A loop tyrosine, flanked by aromatic residues from a helix and a strand, distinguished the site on the target, a bacterial nuclear transport factor 2 family protein. All structures and outcomes described here were computed, not measured.

Target sequence: MALKEVDDQTADPKSAAIADLMQRYFDAIYDGDVAALREIFHPENRLAGMRGDEERYSSLQQFLDRVERRPNQDAYDYKLLSIDRSGRAGVAKISYRYHGVDFVDYMAVLELDGIWRIVAKSFDGYYVDEND

Starting 64-residue minibinder: SERERYEKLYEENKKRKEIAEELIAKLIEEKADSPESKELFVKLAIMRVNAYTDMKALKKLIEQ

Structure prediction before any mutation:
Amino acid sequence: MALKEVDDQTADPKSAAIADLMQRYFDAIYDGDVAALREIFHPENRLAGMRGDEERYSSLQQFLDRVERRPNQDAYDYKLLSIDRSGRAGVAKISYRYHGVDFVDYMAVLELDGIWRIVAKSFDGYYVDEND
Amino acid sequence: SERERYEKLYEENKKRKEIAEELIAKLIEEKADSPESKELFVKLAIMRVNAYTDMKALKKLIEQ
Repeated sequence: MALKEVDDQTADPKSAAIADLMQRYFDAIYDGDVAALREIFHPENRLAGMRGDEERYSSLQQFLDRVERRPNQDAYDYKLLSIDRSGRAGVAKISYRYHGVDFVDYMAVLELDGIWRIVAKSFDGYYVDEND
Repeated sequence: SERERYEKLYEENKKRKEIAEELIAKLIEEKADSPESKELFVKLAIMRVNAYTDMKALKKLIEQ
């Protein structure tokens, strides 16, 4: 029973690991670092959400192709808003601007074999109003 | 000046990050496991990351 005894008796290091994962995401997306993003996301990840009034759905590879194709032009301005975790599963909420759109993302995360990855992303994006 | 304002905000976030790291370390050392302690731990982890991202954003503005 030694392996089970050490898993659940300490302060919440798993939530810190989720926060660290989001920090790595912010740096990777800012830098256009496709290799880092591939490590951060689970291969079966799906992206789904709204961009203005348009529904958008993509695979991880479609997302990575867009990142590689369009270098980031936005300022580094990322926020981690919340983390909700139960055991090996959780959701992190983040906000940022990406290519003229203000996004709020809900990042579903999962710990597999001690490694936290993003397994799904849902998002709502609003075009920046330059007249405000 | 605007540069002076950015430098002040940078130092404020550096202090915020350090405080969050210190309090996280104390929670770990004390093996705090109450619901209130776990909630505080999550808030501190968020504060640490946001202080880091704000420092990085401000450094880029200062260095322009």

The binder lay against the site along its second helix. Its Ile46 and Val49 met a hydrophobic patch around target Leu80, while its Thr53, Lys56, Ala57 and Lys60 gathered around that tyrosine, Tyr76. Each mutant of the binder was made from, and compared with, the best design so far, termed the baseline.

The predicted effect of Arg48 to Ala with Ala57 to Gly on binding was negative. The first mutation removed a salt bridge to target Asp20, and the second left little contact with target Tyr76. Either loss, or the flexibility of glycine within a helix, could have been responsible.

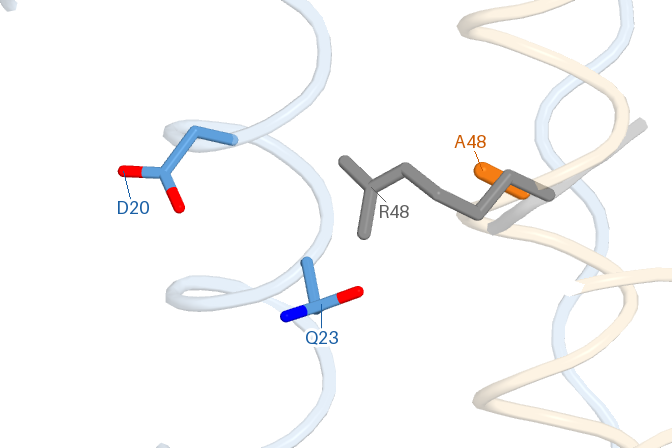
Arg48 to Ala near target Asp20 and Gln23, with the old side chain gray, the new one orange and target residues blue. Dashes in these pictures mark polar contacts in a single prediction; some don't hold up in repeat predictions, and the text doesn't count them.

When Ala45 to Val and Ile46 to Asp were introduced, much looser binding was predicted. Ala45 had rested on target Ala16, and Ile46 on target Leu80, Ser82 and Ile83. The mutant could not be placed reliably, perhaps because a carboxylate suited that largely nonpolar patch poorly.

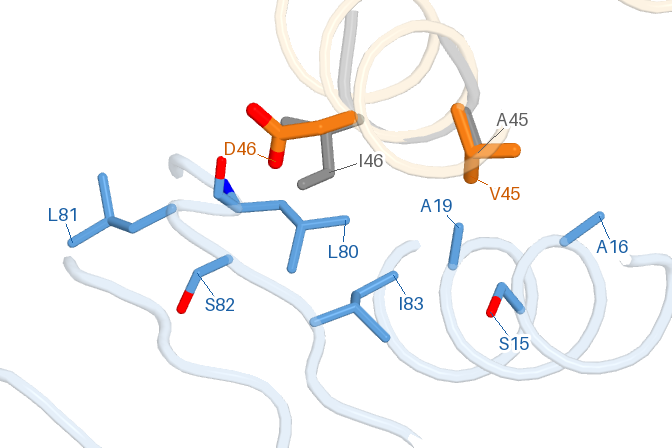
Ala45 to Val and Ile46 to Asp, overlaid on the baseline pose near target Ala16, Leu80 and Ile83.

The mutant combining Phe41 to Tyr with Ile46 to Ala was modelled to bind far less strongly than the baseline. It had no dependable pose. Phe41 had covered target Ala11, Asp12, Pro13 and Ala16, and alanine probably could not fill the space left by Ile46, although the two effects were not separated.

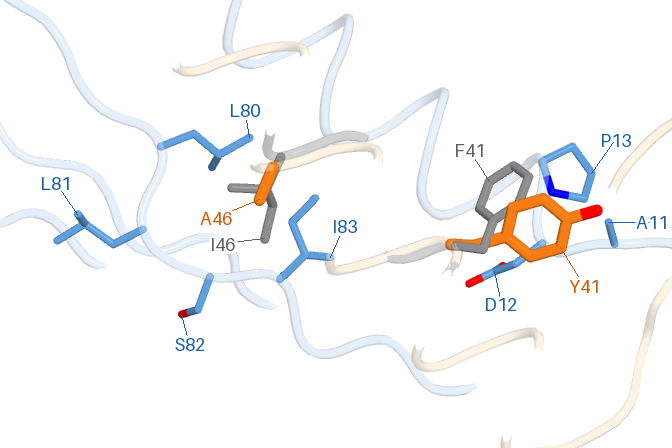
Phe41 to Tyr and Ile46 to Ala, overlaid on the baseline pose near target Pro13 and Leu80.

Introducing Tyr52 to Trp lowered predicted binding. The indole still lay against target Gln23 but lost the packing and hydrogen bond to target Asp27, suggesting that a phenol fitted this polar spot better.

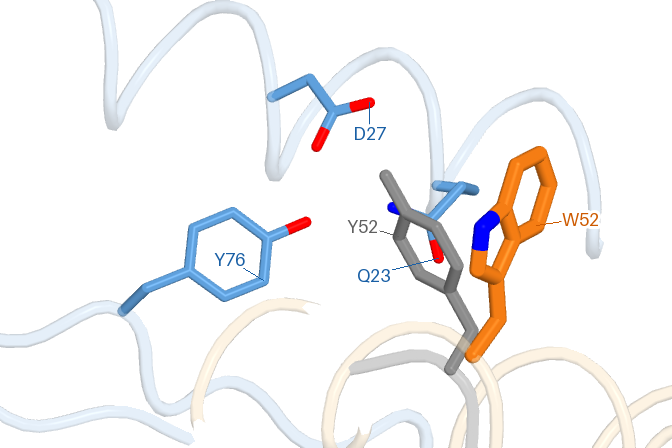
Tyr52 to Trp beside target Gln23 and Asp27.

With Tyr52 to Trp and Ala57 to Gly together on the binder, computed binding was about level with the baseline, which was retained. Trp52 again lacked the bond to target Asp27, and Gly57 only grazed target Tyr76. Binder Phe41 now reached target Thr10, but the contacts did not clearly explain why the pair outperformed tryptophan alone.

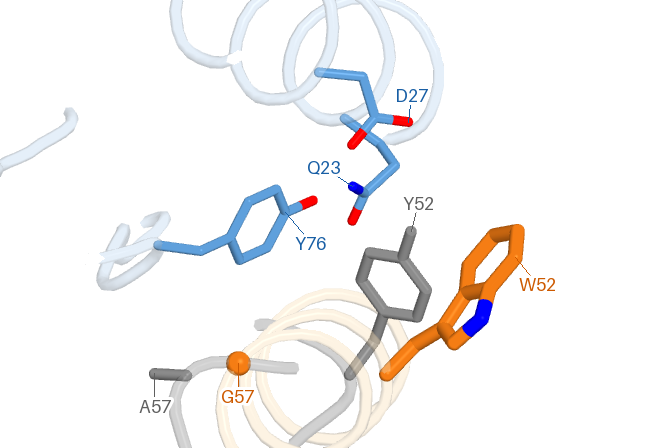
Tyr52 to Trp and Ala57 to Gly near target Gln23, Asp27 and Tyr76.

For Val49 to Ile with Thr53 to Met, predicted binding deteriorated. Ile49 kept the valine's target partners, Ala19, Gln23, Phe26 and Leu80. Met53 packed against target Tyr78 instead of Tyr76 and lost threonine's hydrogen bond to the Tyr78 backbone. Added bulk at either position may have been unfavorable.

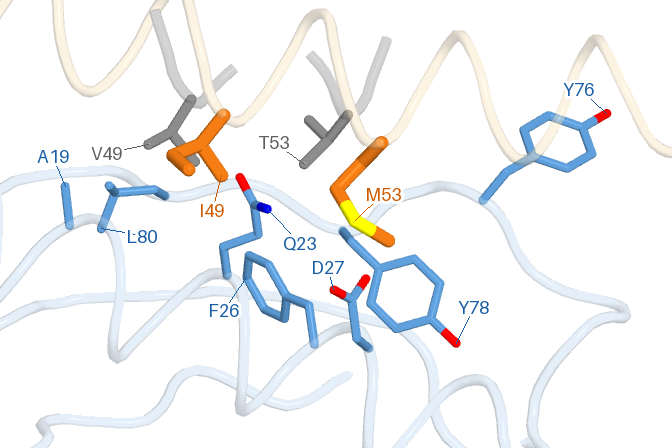
Val49 to Ile and Thr53 to Met among target Phe26, Tyr76, Tyr78 and Leu80.

The effect of Phe41 to Tyr alone on predicted binding was positive, and this mutant became the baseline. The ring's target contacts narrowed to Pro13, which did not explain the gain. The result did implicate Ile46 to Ala in the earlier paired loss.

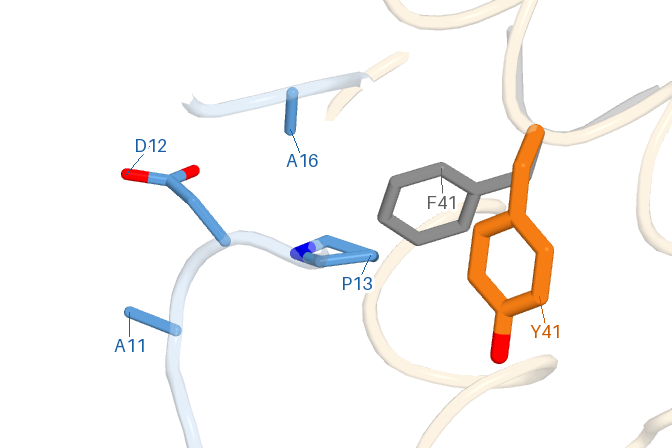
Phe41 to Tyr beside target Ala11, Asp12, Pro13 and Ala16.

When Asn50 to Phe and Thr53 to Met were introduced, modelled binding became much looser. No reliable pose emerged. Both original residues had hydrogen-bonded to the target strand's backbone, at Leu80 and Tyr78 respectively, and the larger nonpolar replacements may have fitted poorly there.

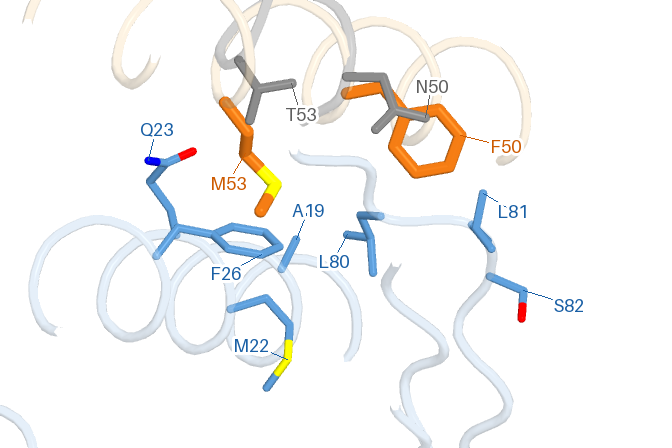
Asn50 to Phe and Thr53 to Met with target Phe26 and Leu80.

The mutant carrying Ala25 to Glu and Tyr52 to Leu was predicted to bind less strongly than the baseline. Position 25 made no lasting target contact in either form. Leu52, the likelier cause, lost target Asp27 and scarcely reached Gln23, while binder Arg48 and Thr53 lost hydrogen bonds to the target.

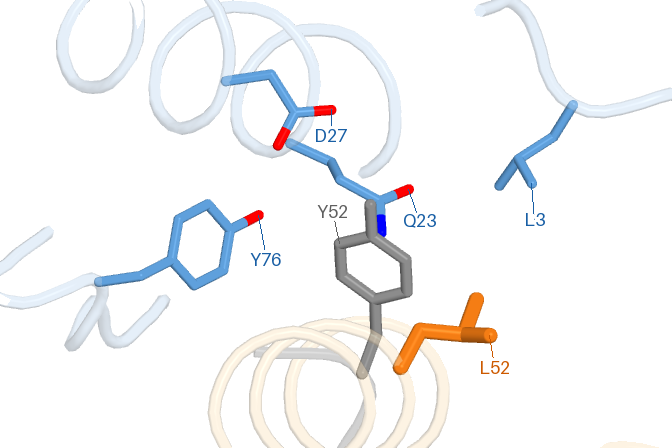
Tyr52 to Leu near target Gln23 and Asp27.

Introducing Lys60 to Gln left predicted binding essentially intact, and the mutation was not kept. Packing against target Tyr30 and Tyr76 gave way to hydrogen bonds with Tyr30 and the Tyr76 backbone, apparently an even exchange.

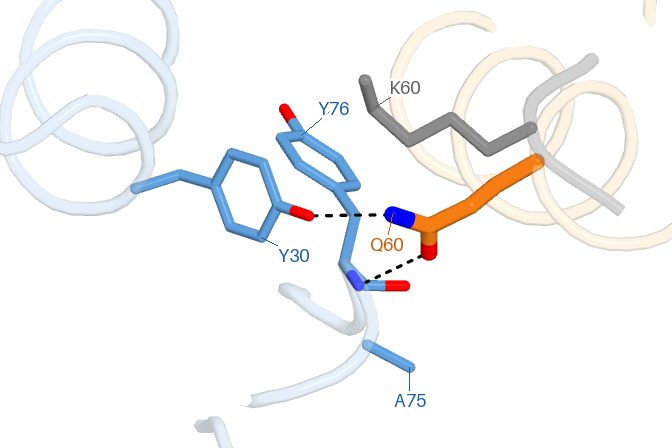
Lys60 to Gln beside target Tyr30 and Tyr76.

With Asn50 to Leu on the binder, computed binding fell. Leucine preserved the packing against target Lys79 and Leu80 but could not hydrogen-bond to the Leu80 backbone, and binder Asp54 lost its salt bridge to Lys79. The amide therefore seemed to supply something that similar size alone could not.

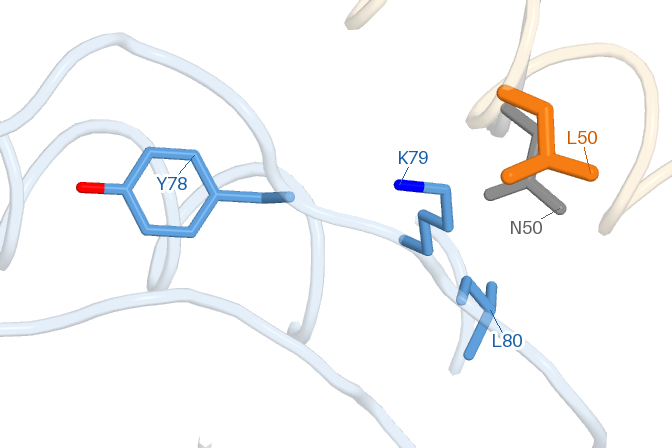
Asn50 to Leu beside target Lys79 and Leu80.

For Asp33 to Ser, predicted binding persisted roughly unchanged, and the baseline stood. This binder loop position, previously without a stable partner, now touched target Thr10, seemingly to little effect.

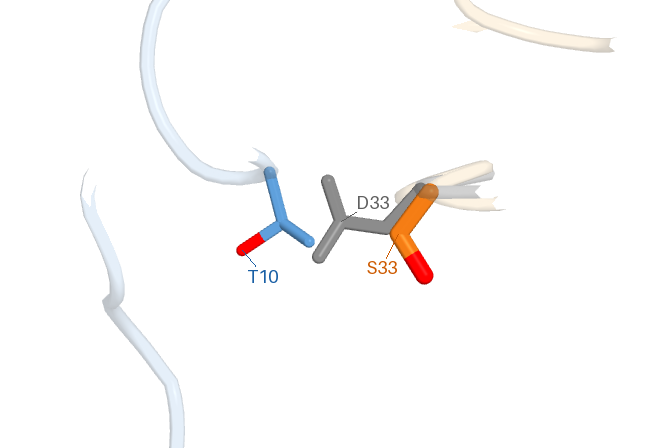
Asp33 to Ser near target Thr10, with the old binder overlaid on the new pose.

The modelled effect of Val49 to Glu with Asn50 to Phe on binding was strongly negative. The complex could not be predicted with confidence. Glutamate would have placed a charge against target Ala19 and Leu80, and phenylalanine would have removed the asparagine's backbone bond, so either might have been damaging.

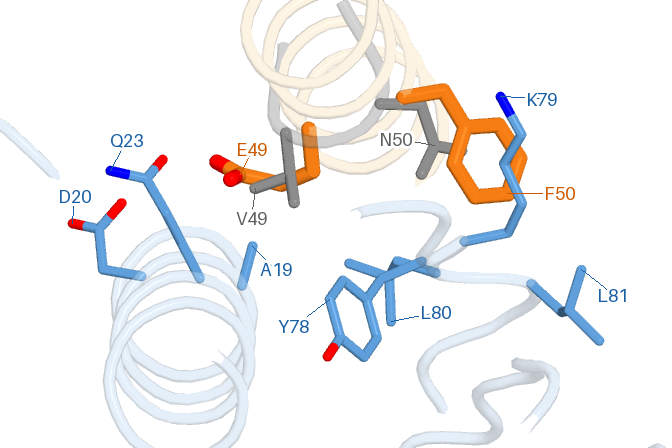
Val49 to Glu and Asn50 to Phe, overlaid on the baseline pose near target Ala19, Lys79 and Leu80.

When Arg48 to Val and Ala57 to Asp were introduced, far looser binding was predicted. Val48 lost the arginine's salt bridge to target Asp20 and its hydrogen bond to target Gln23. Asp57 stayed against target Tyr76 and added a bond to its backbone, making position 48 the more plausible cause.

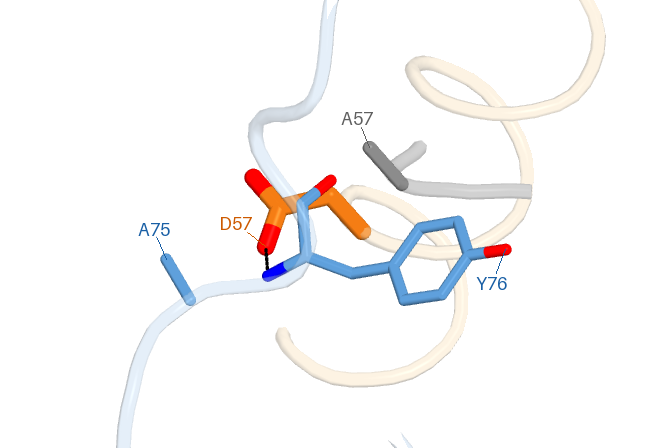
Ala57 to Asp beside target Ala75 and Tyr76.

The Thr53 to Gly mutant was expected to bind about as strongly as the baseline and was not carried forward. It gave up target Phe26, the Tyr78 backbone bond and most contact with Tyr76. New packing elsewhere, including binder Val49 against target Phe26, may have compensated.

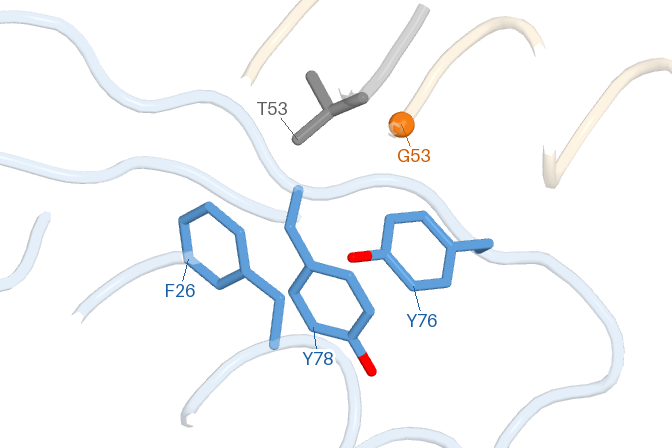
Thr53 to Gly near target Phe26, Tyr76 and Tyr78.

Introducing Arg48 to Val alone lowered predicted binding sharply. The links to target Asp20 and Gln23 again disappeared, and the large loss evidently did not require Asp57. Valine's branched side chain, poorly suited to helices, may also have contributed.

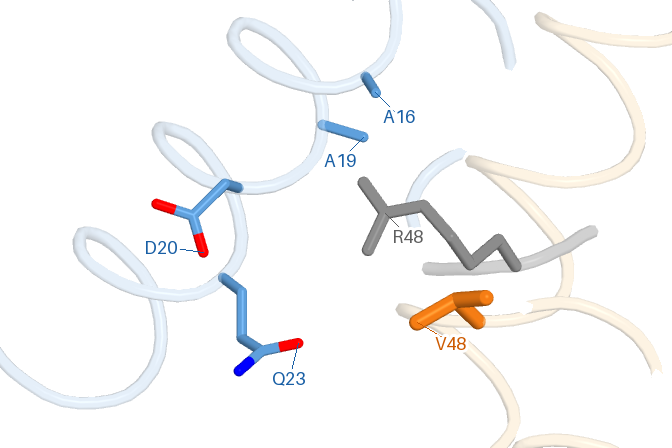
Arg48 to Val near target Asp20 and Gln23.

With Tyr52 to Glu and Lys60 to Glu on the binder, computed binding went down. Glu52 retained target Gln23 but lost Asp27, whose like charge may have repelled it. Glu60 hydrogen-bonded to target Tyr30 but no longer touched Tyr76.

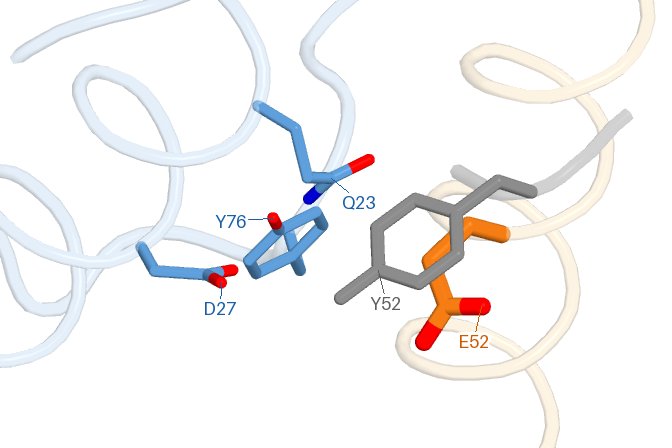
Tyr52 to Glu beside target Gln23 and Asp27.

For Ala45 to Leu with Met47 to Thr, predicted binding improved greatly, and both mutations were kept. Leu45 reached target Ser15 as well as Ala16, whereas position 47 had no persistent target contact before or after. Fuller packing on the target helix was a plausible reason, though neither mutation was tested alone. The gain came even though binder Arg48 lost its bonds to target Asp20 and Gln23.

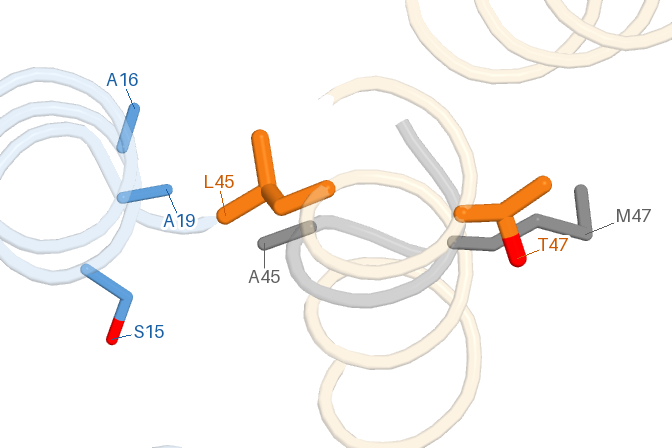
Ala45 to Leu and Met47 to Thr with target Ser15, Ala16 and Ala19.

This mutant, carrying Phe41 to Tyr, Ala45 to Leu and Met47 to Thr, was the best overall. Its interface was modelled confidently, and it was predicted to bind far better than the starting design.

Final sequence: SERERYEKLYEENKKRKEIAEELIAKLIEEKADSPESKELYVKLLITRVNAYTDMKALKKLIEQ

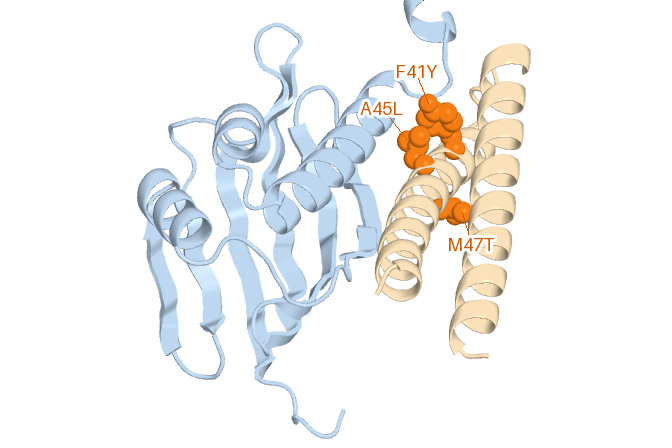
The final complex, with the target pale blue, the binder pale orange and the side chains changed from the start as orange spheres.

Taken together, the predictions favored a binder helix with a nonpolar center: Ile46 and Val49 against the patch around target Leu80, and Leu45, introduced alongside Thr47, against target Ser15 and Ala16. Around it they favored tyrosine at binder position 41, an amide at 50 to bond with the target backbone, and tyrosine at 52 to reach target Asp27. Binder Asp54 and Lys56 supplied salt bridges to target Lys79 and Asp27. Arginine was preferred at 48, although its salt bridge was absent from the final model, while positions 33, 53 and 60 tolerated serine, glycine and glutamine, respectively. The predictions disfavored valine at 48 and nonpolar residues at 50 and, on the evidence of paired mutations only, a small residue at 46 or acidic ones at 46, 49 and 52.